The target is a transposase from Actinomycetota, possibly a single domain of it: MADATERQALAEMTEERGWTRRVTDRVDIYLRGAARIRVIWQGEEAISGGSRYHDDGMEQYTRDLATVKGWLTH

The starting binder is a nanobody, numbered sequentially along its chain: EVQLVESGGGLVQPGGSLRLSCAASGFTVSSSGMGWFRQAPGQEREFVAWISSRSGRTYYSDSAKGRFTISRDNAKNTVYLQMNSLKPEDTGVYFCAKFNIDPDDEDYDDSWGQGTQVTVSS

Backbone model:
Amino acid sequence: MADATERQALAEMTEERGWTRRVTDRVDIYLRGAARIRVIWQGEEAISGGSRYHDDGMEQYTRDLATVKGWLTH
Amino acid sequence: EVQLVESGGGLVQPGGSLRLSCAASGFTVSSSGMGWFRQAPGQEREFVAWISSRSGRTYYSDSAKGRFTISRDNAKNTVYLQMNSLKPEDTGVYFCAKFNIDPDDEDYDDSWGQGTQVTVSS
């Protein structure tokens, strides 16, 4: 069996938690109700940025993938 | 080409004030969400302030709330960060950024300035 990339693994994990993913090149936008999480990938194994929003207001920013995973698994 | 140029950083004593400017070109500042971020050596870049594209509502991190004000001047195509009651913990490089958060837009990449140094020393 082939190992999933970090990007693919995150997408699979979040689907069970009600997130919808919109994909544009190296950017994933995760949407759930008023919550939005924007993830910018550098390759398929690391991120260059992540930001969390409620409606149109930013709540947090990070460059740490573990932090983004925490947002999406909560 | 999108360009963001920060200015206004410097050395200031605790309790002092600075106003940072972010001159934008290649897009209209009111058409995109924009924010200020800061990074101290050895630390993650962190959110400071955000102004939403259409509503113009402003949002702040807990550490900035009550002391900092983000604003924009559409005629000058410039975003500002007024920083008051500065503390040594505010020391870092401050970056202006443009984030396109519309899920239907094909260009989601961040645009960042090169940063301006703010040093608050006692």

Nothing here has been measured, and all structures and effects on binding are a model's predictions.

The first variant mutates the binder's aspartate 110 to isoleucine, removing a CDR3 carboxylate that forms a salt bridge with the target's Arg38. The predicted interaction loses strength against the starting design, which remains the incumbent. The variant cannot be placed reliably on the target, but a likely cause is that a hydrocarbon side chain offers the arginine no countercharge.

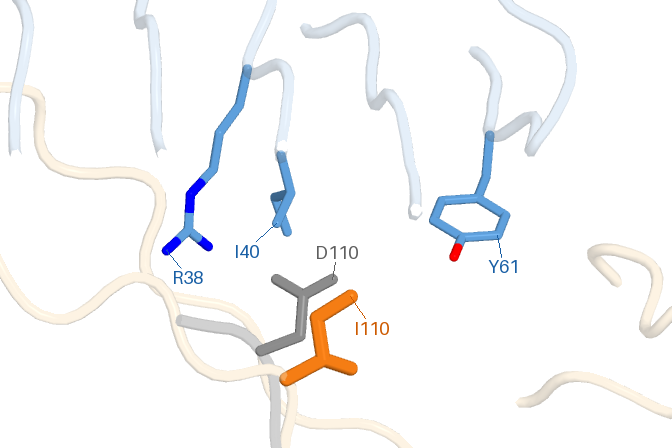
Aspartate 110 to isoleucine, with the old side chain in gray, the new one in orange, and the target's Arg38, Ile40 and Tyr61 in blue. Each close-up shows one of several predicted models, with close polar atoms joined by dashes; some don't hold up in repeat predictions, and the text doesn't count them.

The next variant changes both aspartate 104 and aspartate 110 to tryptophan. These CDR3 residues pair with the target's Arg22 and Arg38, respectively. Carrying both mutations, the nanobody is expected to bind far more weakly than the incumbent. No dependable complex emerges. Lost charge pairing and added bulk are both plausible causes, and the share of position 104 cannot be separated out.

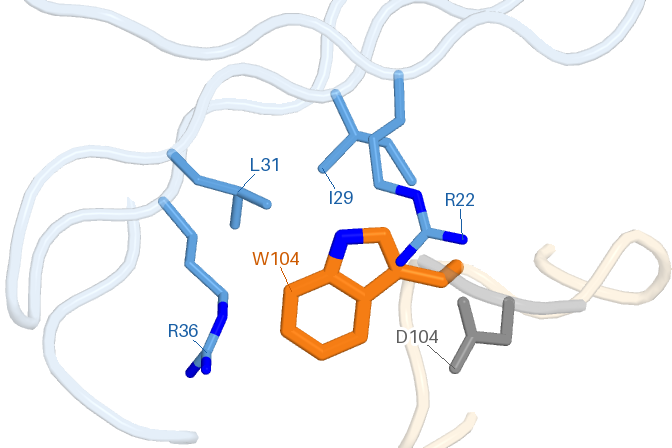
Aspartate 104 to tryptophan, shown with the target's Arg22, Ile29, Leu31 and Arg36.

Also in CDR3, phenylalanine 99 to tryptophan is combined with isoleucine 101 to glutamine. Phe99 rests against the target's Ser51, Met58 and Tyr61, while Ile101 lies on the target's Tyr53 and makes a backbone hydrogen bond to its Arg36. The prediction: a far worse binder. Its placement is uncertain, but the larger ring may crowd one site while the polar amide weakens nonpolar packing at the other.

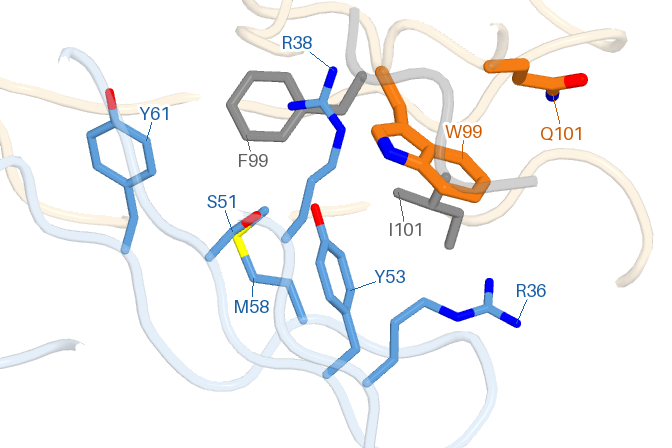
Phenylalanine 99 to tryptophan and isoleucine 101 to glutamine, laid onto the incumbent's pose beside the target's Arg36, Tyr53, Met58 and Tyr61.

Tyrosine 108 to leucine alters a CDR3 residue that lies against the target's Thr24 and Val27 and hydrogen bonds through its backbone to the target's Arg38. The modelled interaction gains strength over the incumbent, and the mutation is carried forward. Leu108 keeps those contacts and also reaches the target's Ile29. A branched aliphatic side chain probably fits this largely nonpolar strand surface more closely than a flat ring does.

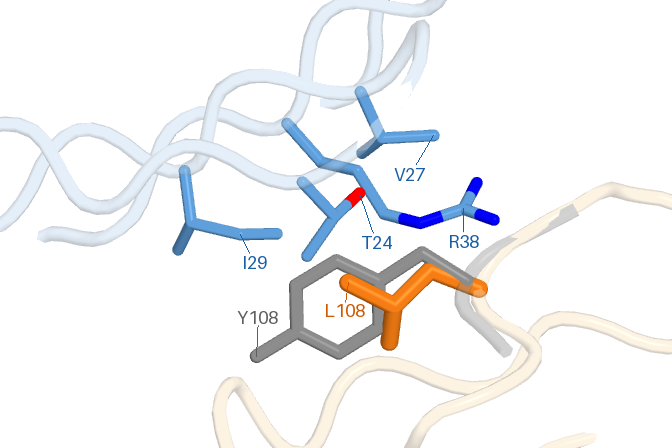
Tyrosine 108 to leucine, with the target's Thr24, Val27, Ile29 and Arg38.

In CDR2, tryptophan 50 to valine comes with serine 55 to isoleucine. Trp50 covers the target's Tyr53, Gly57 and Met58 and hydrogen bonds to the backbone of its Asp56, a residue that also accepts a hydrogen bond from the binder's Ser55. With these mutations, the nanobody is predicted to be a much weaker binder than the incumbent. The model finds no convincing arrangement for it. Valine presumably cannot cover the same area as an indole, and neither new side chain can donate a hydrogen bond.

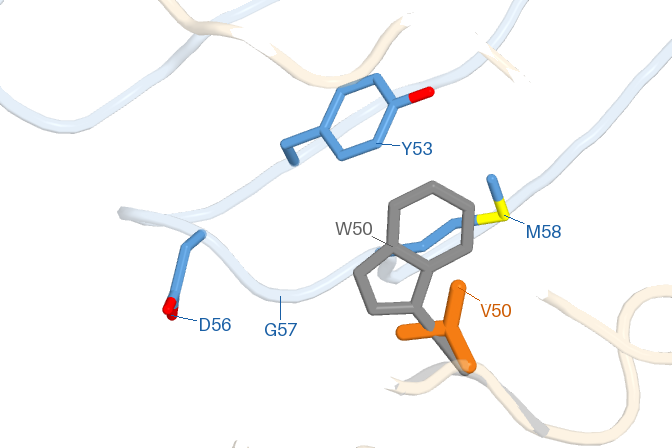
Tryptophan 50 to valine, superimposed on the incumbent's pose with the target's Tyr53, Asp56, Gly57 and Met58.

Arginine 57 to lysine exchanges one positive residue for another in CDR2, where the arginine forms a salt bridge with the target's Asp56. The computed result: essentially no change in binding, so the incumbent stays. Lys57 has no persistent partner, and the binder's Leu108 loses its packing against the target's Thr24 and Val27. The salt bridge appears dispensable, although the contacts do not explain why the lost packing costs so little.

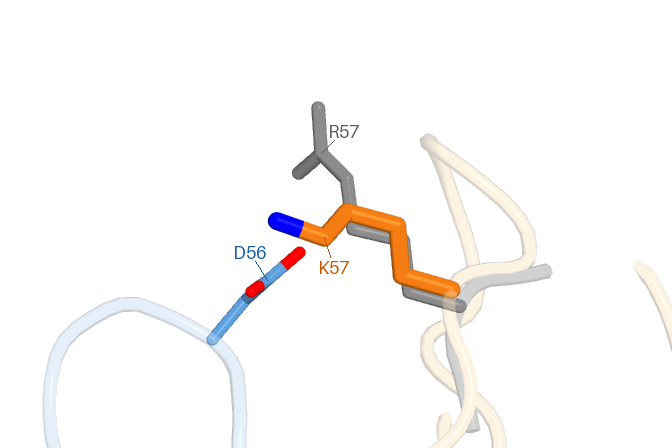
Arginine 57 to lysine, beside the target's Asp56.

Another CDR3 variant joins asparagine 100 to aspartate with aspartate 105 to leucine. Asn100 makes a backbone hydrogen bond to the target's Arg38, whereas Asp105 has no consistent contact. The predicted interaction is stronger than the incumbent's, and both mutations are kept. Asp100 preserves the backbone bond, Leu105 grazes the target's Thr24, and the binder's Ile101 now also leans on the target's Arg36. The loop may settle more favorably, but neither mutation can be credited alone.

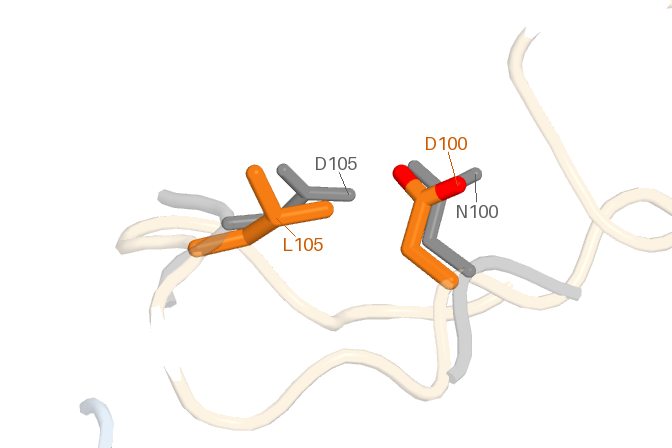
Asparagine 100 to aspartate and aspartate 105 to leucine, with no target residue near enough to be drawn.

Isoleucine 101 to tryptophan is then paired with aspartate 109 to leucine in the same loop. Ile101 contacts the target's Arg36 and Tyr53, and Asp109 forms a salt bridge with the target's Arg26 and a backbone hydrogen bond to its Arg38. Carrying this pair, the binder is expected to be far weaker than the incumbent. Without a trustworthy structure, one can only infer that the indole is too large, that leucine leaves the target's Arg26 without a polar partner, or both.

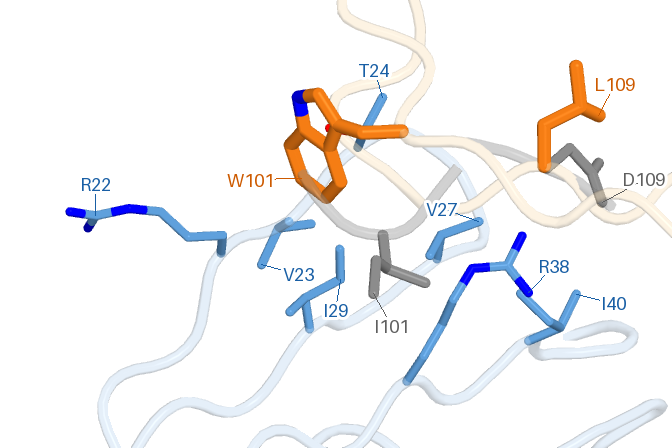
Isoleucine 101 to tryptophan and aspartate 109 to leucine, laid onto the incumbent's pose, with target residues including Thr24, Val27, Ile29 and Arg38.

The following variant combines isoleucine 101 to histidine with aspartate 102 to glutamate. Ile101 sits against the target's Arg36 and Tyr53, while its CDR3 neighbor Asp102 only brushes the target's Ile29 and Arg36. The prediction: a much worse binder. The new contacts cannot be assigned with confidence. A polar imidazole may substitute poorly for isoleucine, though the longer acid at 102 could also contribute.

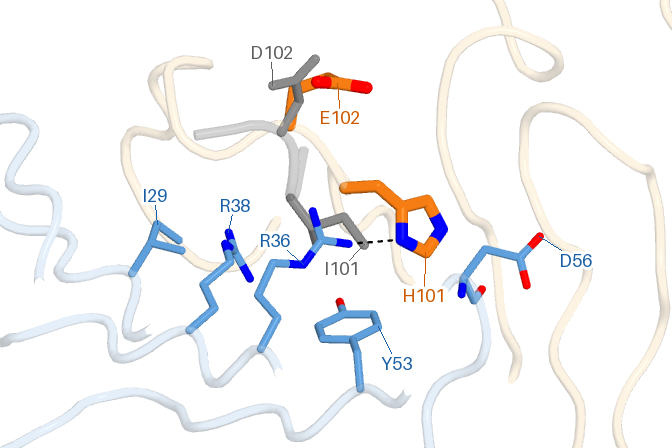
Isoleucine 101 to histidine and aspartate 102 to glutamate, with the target's Ile29, Arg36, Arg38, Tyr53 and Asp56.

Phenylalanine 99 to isoleucine removes a CDR3 ring that, in the incumbent, lies against the target's Arg38, Met58 and Tyr61. The modelled interaction keeps roughly the incumbent's strength, and the mutation is not adopted. Of those partners Ile99 retains only Arg38, and the binder's Asp109 loses its backbone bond to that arginine. A sizeable aliphatic residue apparently suffices in this setting, which the lost contacts alone would not suggest.

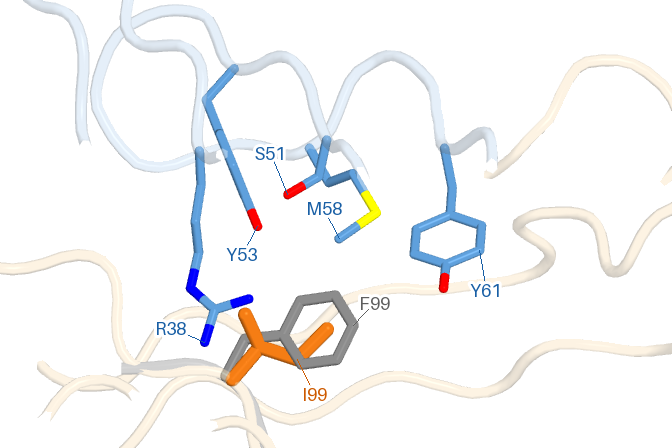
Phenylalanine 99 to isoleucine, among the target's Arg38, Ser51, Tyr53, Met58 and Tyr61.

Arginine 54 to tyrosine in CDR2 accompanies aspartate 109 to asparagine in CDR3. Arg54 has no lasting contact, while Asp109 pairs with the target's Arg26 and bonds through its backbone to the target's Arg38. So changed, the nanobody is predicted to bind about as well as the incumbent, which is retained. Tyr54 likewise finds no stable partner, and Asn109 lacks the backbone bond but hydrogen bonds to the target's Arg26. A neutral polar group may therefore stand in for the charge here.

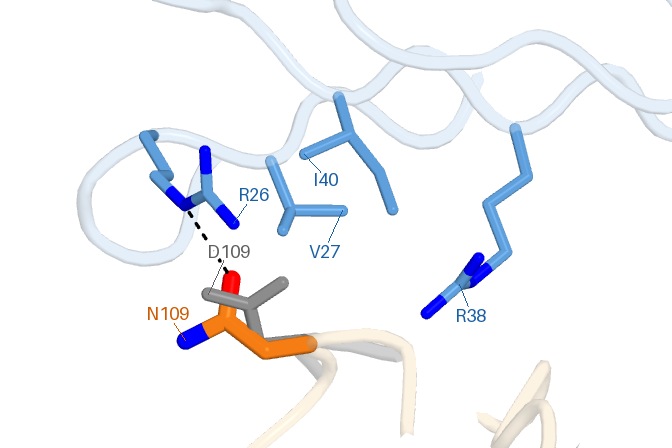
Aspartate 109 to asparagine, with the target's Arg26, Val27, Arg38 and Ile40.

Leucine 108 to phenylalanine changes the CDR3 side chain that spans the target's Thr24, Val27 and Ile29. The computed result: a worse binder, so leucine stays. Phe108 keeps the backbone bond to the target's Arg38 but loses the side-chain packing, and the binder's Phe99 no longer rests on that arginine. Since phenylalanine is also hydrophobic, the preference probably reflects shape.

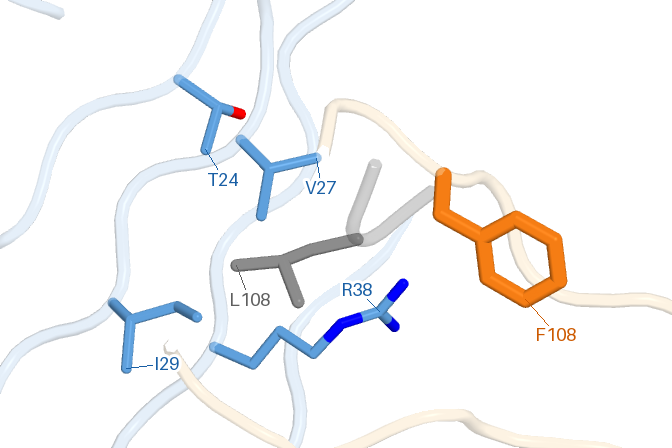
Leucine 108 to phenylalanine, beside the target's Thr24, Val27, Ile29 and Arg38.

Serine 53 to alanine in CDR2 is tried with aspartate 100 to glutamine in CDR3. Ser53 makes no regular contact, and Asp100 meets the target's Arg38 through a backbone hydrogen bond. The predicted interaction gains strength, and this variant becomes the incumbent. Gln100 keeps the backbone bond and Ala53 remains without a partner. Elsewhere, the binder's Asp110 gains a salt bridge with the target's Arg26, while the binder's Ser55 loses its bond to the target's Asp56. The benefit seems indirect, perhaps arising from loop conformation, and could stem from either mutation.

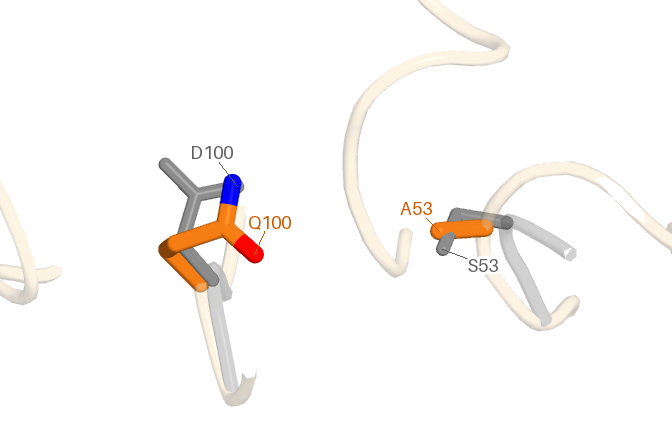
Serine 53 to alanine and aspartate 100 to glutamine, with no target residue close enough to appear.

Phenylalanine 99 to valine is next combined with aspartate 109 to glutamate. Phe99 contacts the target's Arg38, Met58 and Tyr61, and Asp109 lies against the target's Arg26 in a salt bridge while its backbone bonds to the target's Arg38. Carrying both mutations, the binder is expected to be much weaker than the incumbent. Its bound position is unresolved. Valine may be too small where isoleucine suffices, and glutamate may hold the conserved charge at an unsuitable distance.

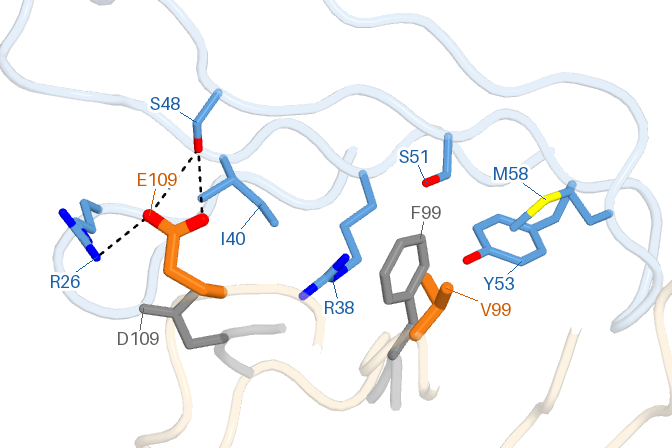
Phenylalanine 99 to valine and aspartate 109 to glutamate, with target residues including Arg26, Arg38, Tyr53 and Met58.

Isoleucine 101 to arginine, on its own, replaces the CDR3 side chain lying against the target's Arg36 and Tyr53. The prediction: a far worse binder. No reliable pose is obtained, but a long cationic side chain beside the target's Arg36 would plausibly be repelled. Together with the glutamine, tryptophan and histidine variants, each of which carries a second mutation, this suggests a site suited to a compact nonpolar residue.

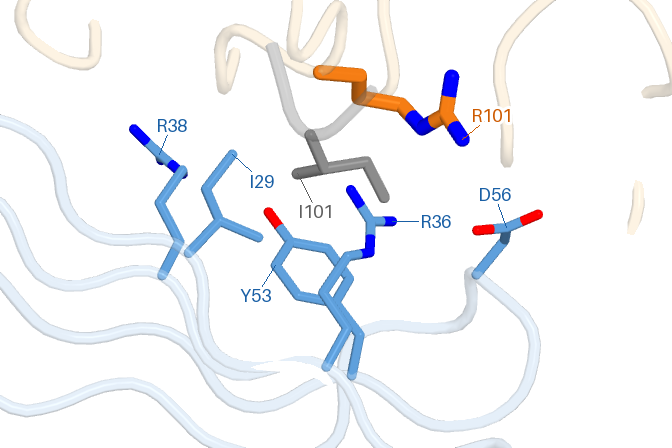
Isoleucine 101 to arginine, with the target's Ile29, Arg36, Arg38, Tyr53 and Asp56.

Glutamine 100 to asparagine and leucine 108 to tyrosine restore the starting residues at these CDR3 positions. Gln100 and Leu108 both make backbone bonds to the target's Arg38, and the leucine covers the target's Thr24, Val27 and Ile29. The modelled interaction loses a great deal of strength against the incumbent. Tyr108 keeps its backbone bond but covers only Val27 of that patch, and Asn100 scarcely reaches the target's Arg38, which also loses its contacts with the binder's Phe99 and Asp109. The binder's Asp104 gains a salt bridge to the target's Arg22, and its Asp110 switches from the target's Arg26 to Arg38, apparently without compensating for the poorer fit.

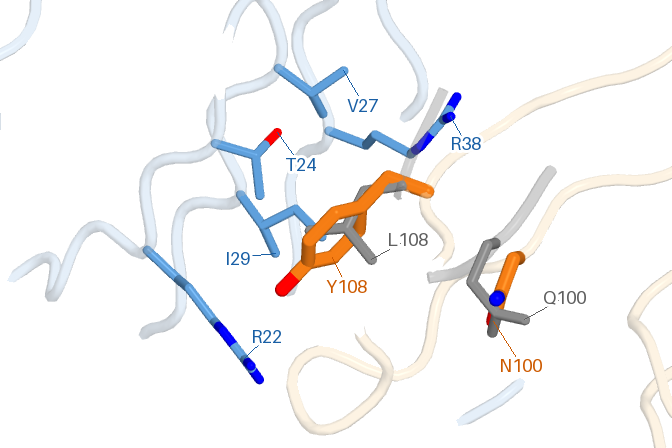
Leucine 108 to tyrosine and glutamine 100 to asparagine, with the target's Arg22, Thr24, Val27, Ile29 and Arg38.

Phenylalanine 99 to isoleucine is now joined with leucine 108 to phenylalanine. Phe99 rests on the target's Arg38, Met58 and Tyr61, and Leu108 on the target's Thr24, Val27 and Ile29. With both mutations, the nanobody is predicted to bind far more weakly than the incumbent. Ile99 touches only the target's Arg38, whereas Phe108 this time retains the leucine's contacts. In the binder, Asp109 loses its backbone bond to the target's Arg38 and Asp110 its bridge to the target's Arg26, although Asp104 gains one to the target's Arg22. The ring may be accommodated only at the expense of neighboring loop geometry, though the pair's effects cannot be separated.

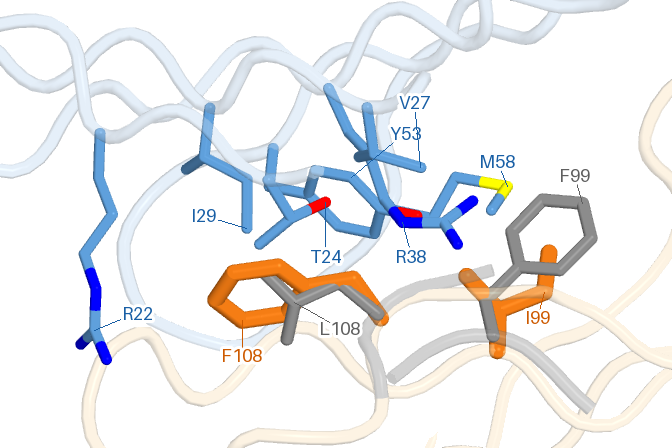
Leucine 108 to phenylalanine and phenylalanine 99 to isoleucine, with target residues including Thr24, Val27, Ile29, Arg38 and Met58.

The best design overall carries serine 53 to alanine, asparagine 100 to glutamine, aspartate 105 to leucine and tyrosine 108 to leucine. Its interface is modelled with confidence, and it is predicted to bind far better than the starting design. Its sequence is: EVQLVESGGGLVQPGGSLRLSCAASGFTVSSSGMGWFRQAPGQEREFVAWISARSGRTYYSDSAKGRFTISRDNAKNTVYLQMNSLKPEDTGVYFCAKFQIDPDLEDLDDSWGQGTQVTVSS

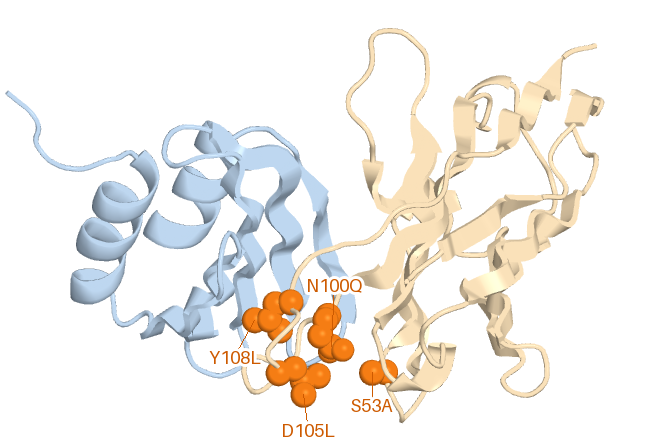
The whole final complex, with the target in pale blue, the binder in pale orange, and side chains that differ from the start as orange spheres.

The predictions favor a binder whose CDR3 lays closely fitting nonpolar side chains across the target's strands. Leucine at 108, against the target's Thr24, Val27 and Ile29, is the only gain traced to a single mutation. Isoleucine at 101 suits the target's Arg36 and Tyr53, and proline at 103 covers the target's Arg22, Ile29 and Leu31. Phenylalanine is the safest choice at 99, although isoleucine is tolerated as a lone change. Around this packing, the target's arginines take polar partners: the loop backbone bonds to Arg22, Arg36 and Arg38, and the binder's Asp109 and Asp110 pair with the target's Arg26, with asparagine apparently acceptable at 109. The binder's Ala53, Gln100 and Leu105 are supported only as members of paired changes.

The rest of the interface uses the binder's aromatic Phe37, Phe47, Trp50, Tyr59 and Trp112 against the target surface from Tyr53 to Tyr61, with hydrogen bond donors at binder positions 50, 52 and 59 facing the target's Asp56. The predictions disfavor aromatic rings at 108, hydrophobic replacement of Asp110, and arginine at 101. On the less direct evidence of paired mutations, they also discourage other bulky or polar residues at 101, tryptophan or valine at 99, leucine or glutamate at 109, and aliphatic replacement of Trp50 and Ser55 together.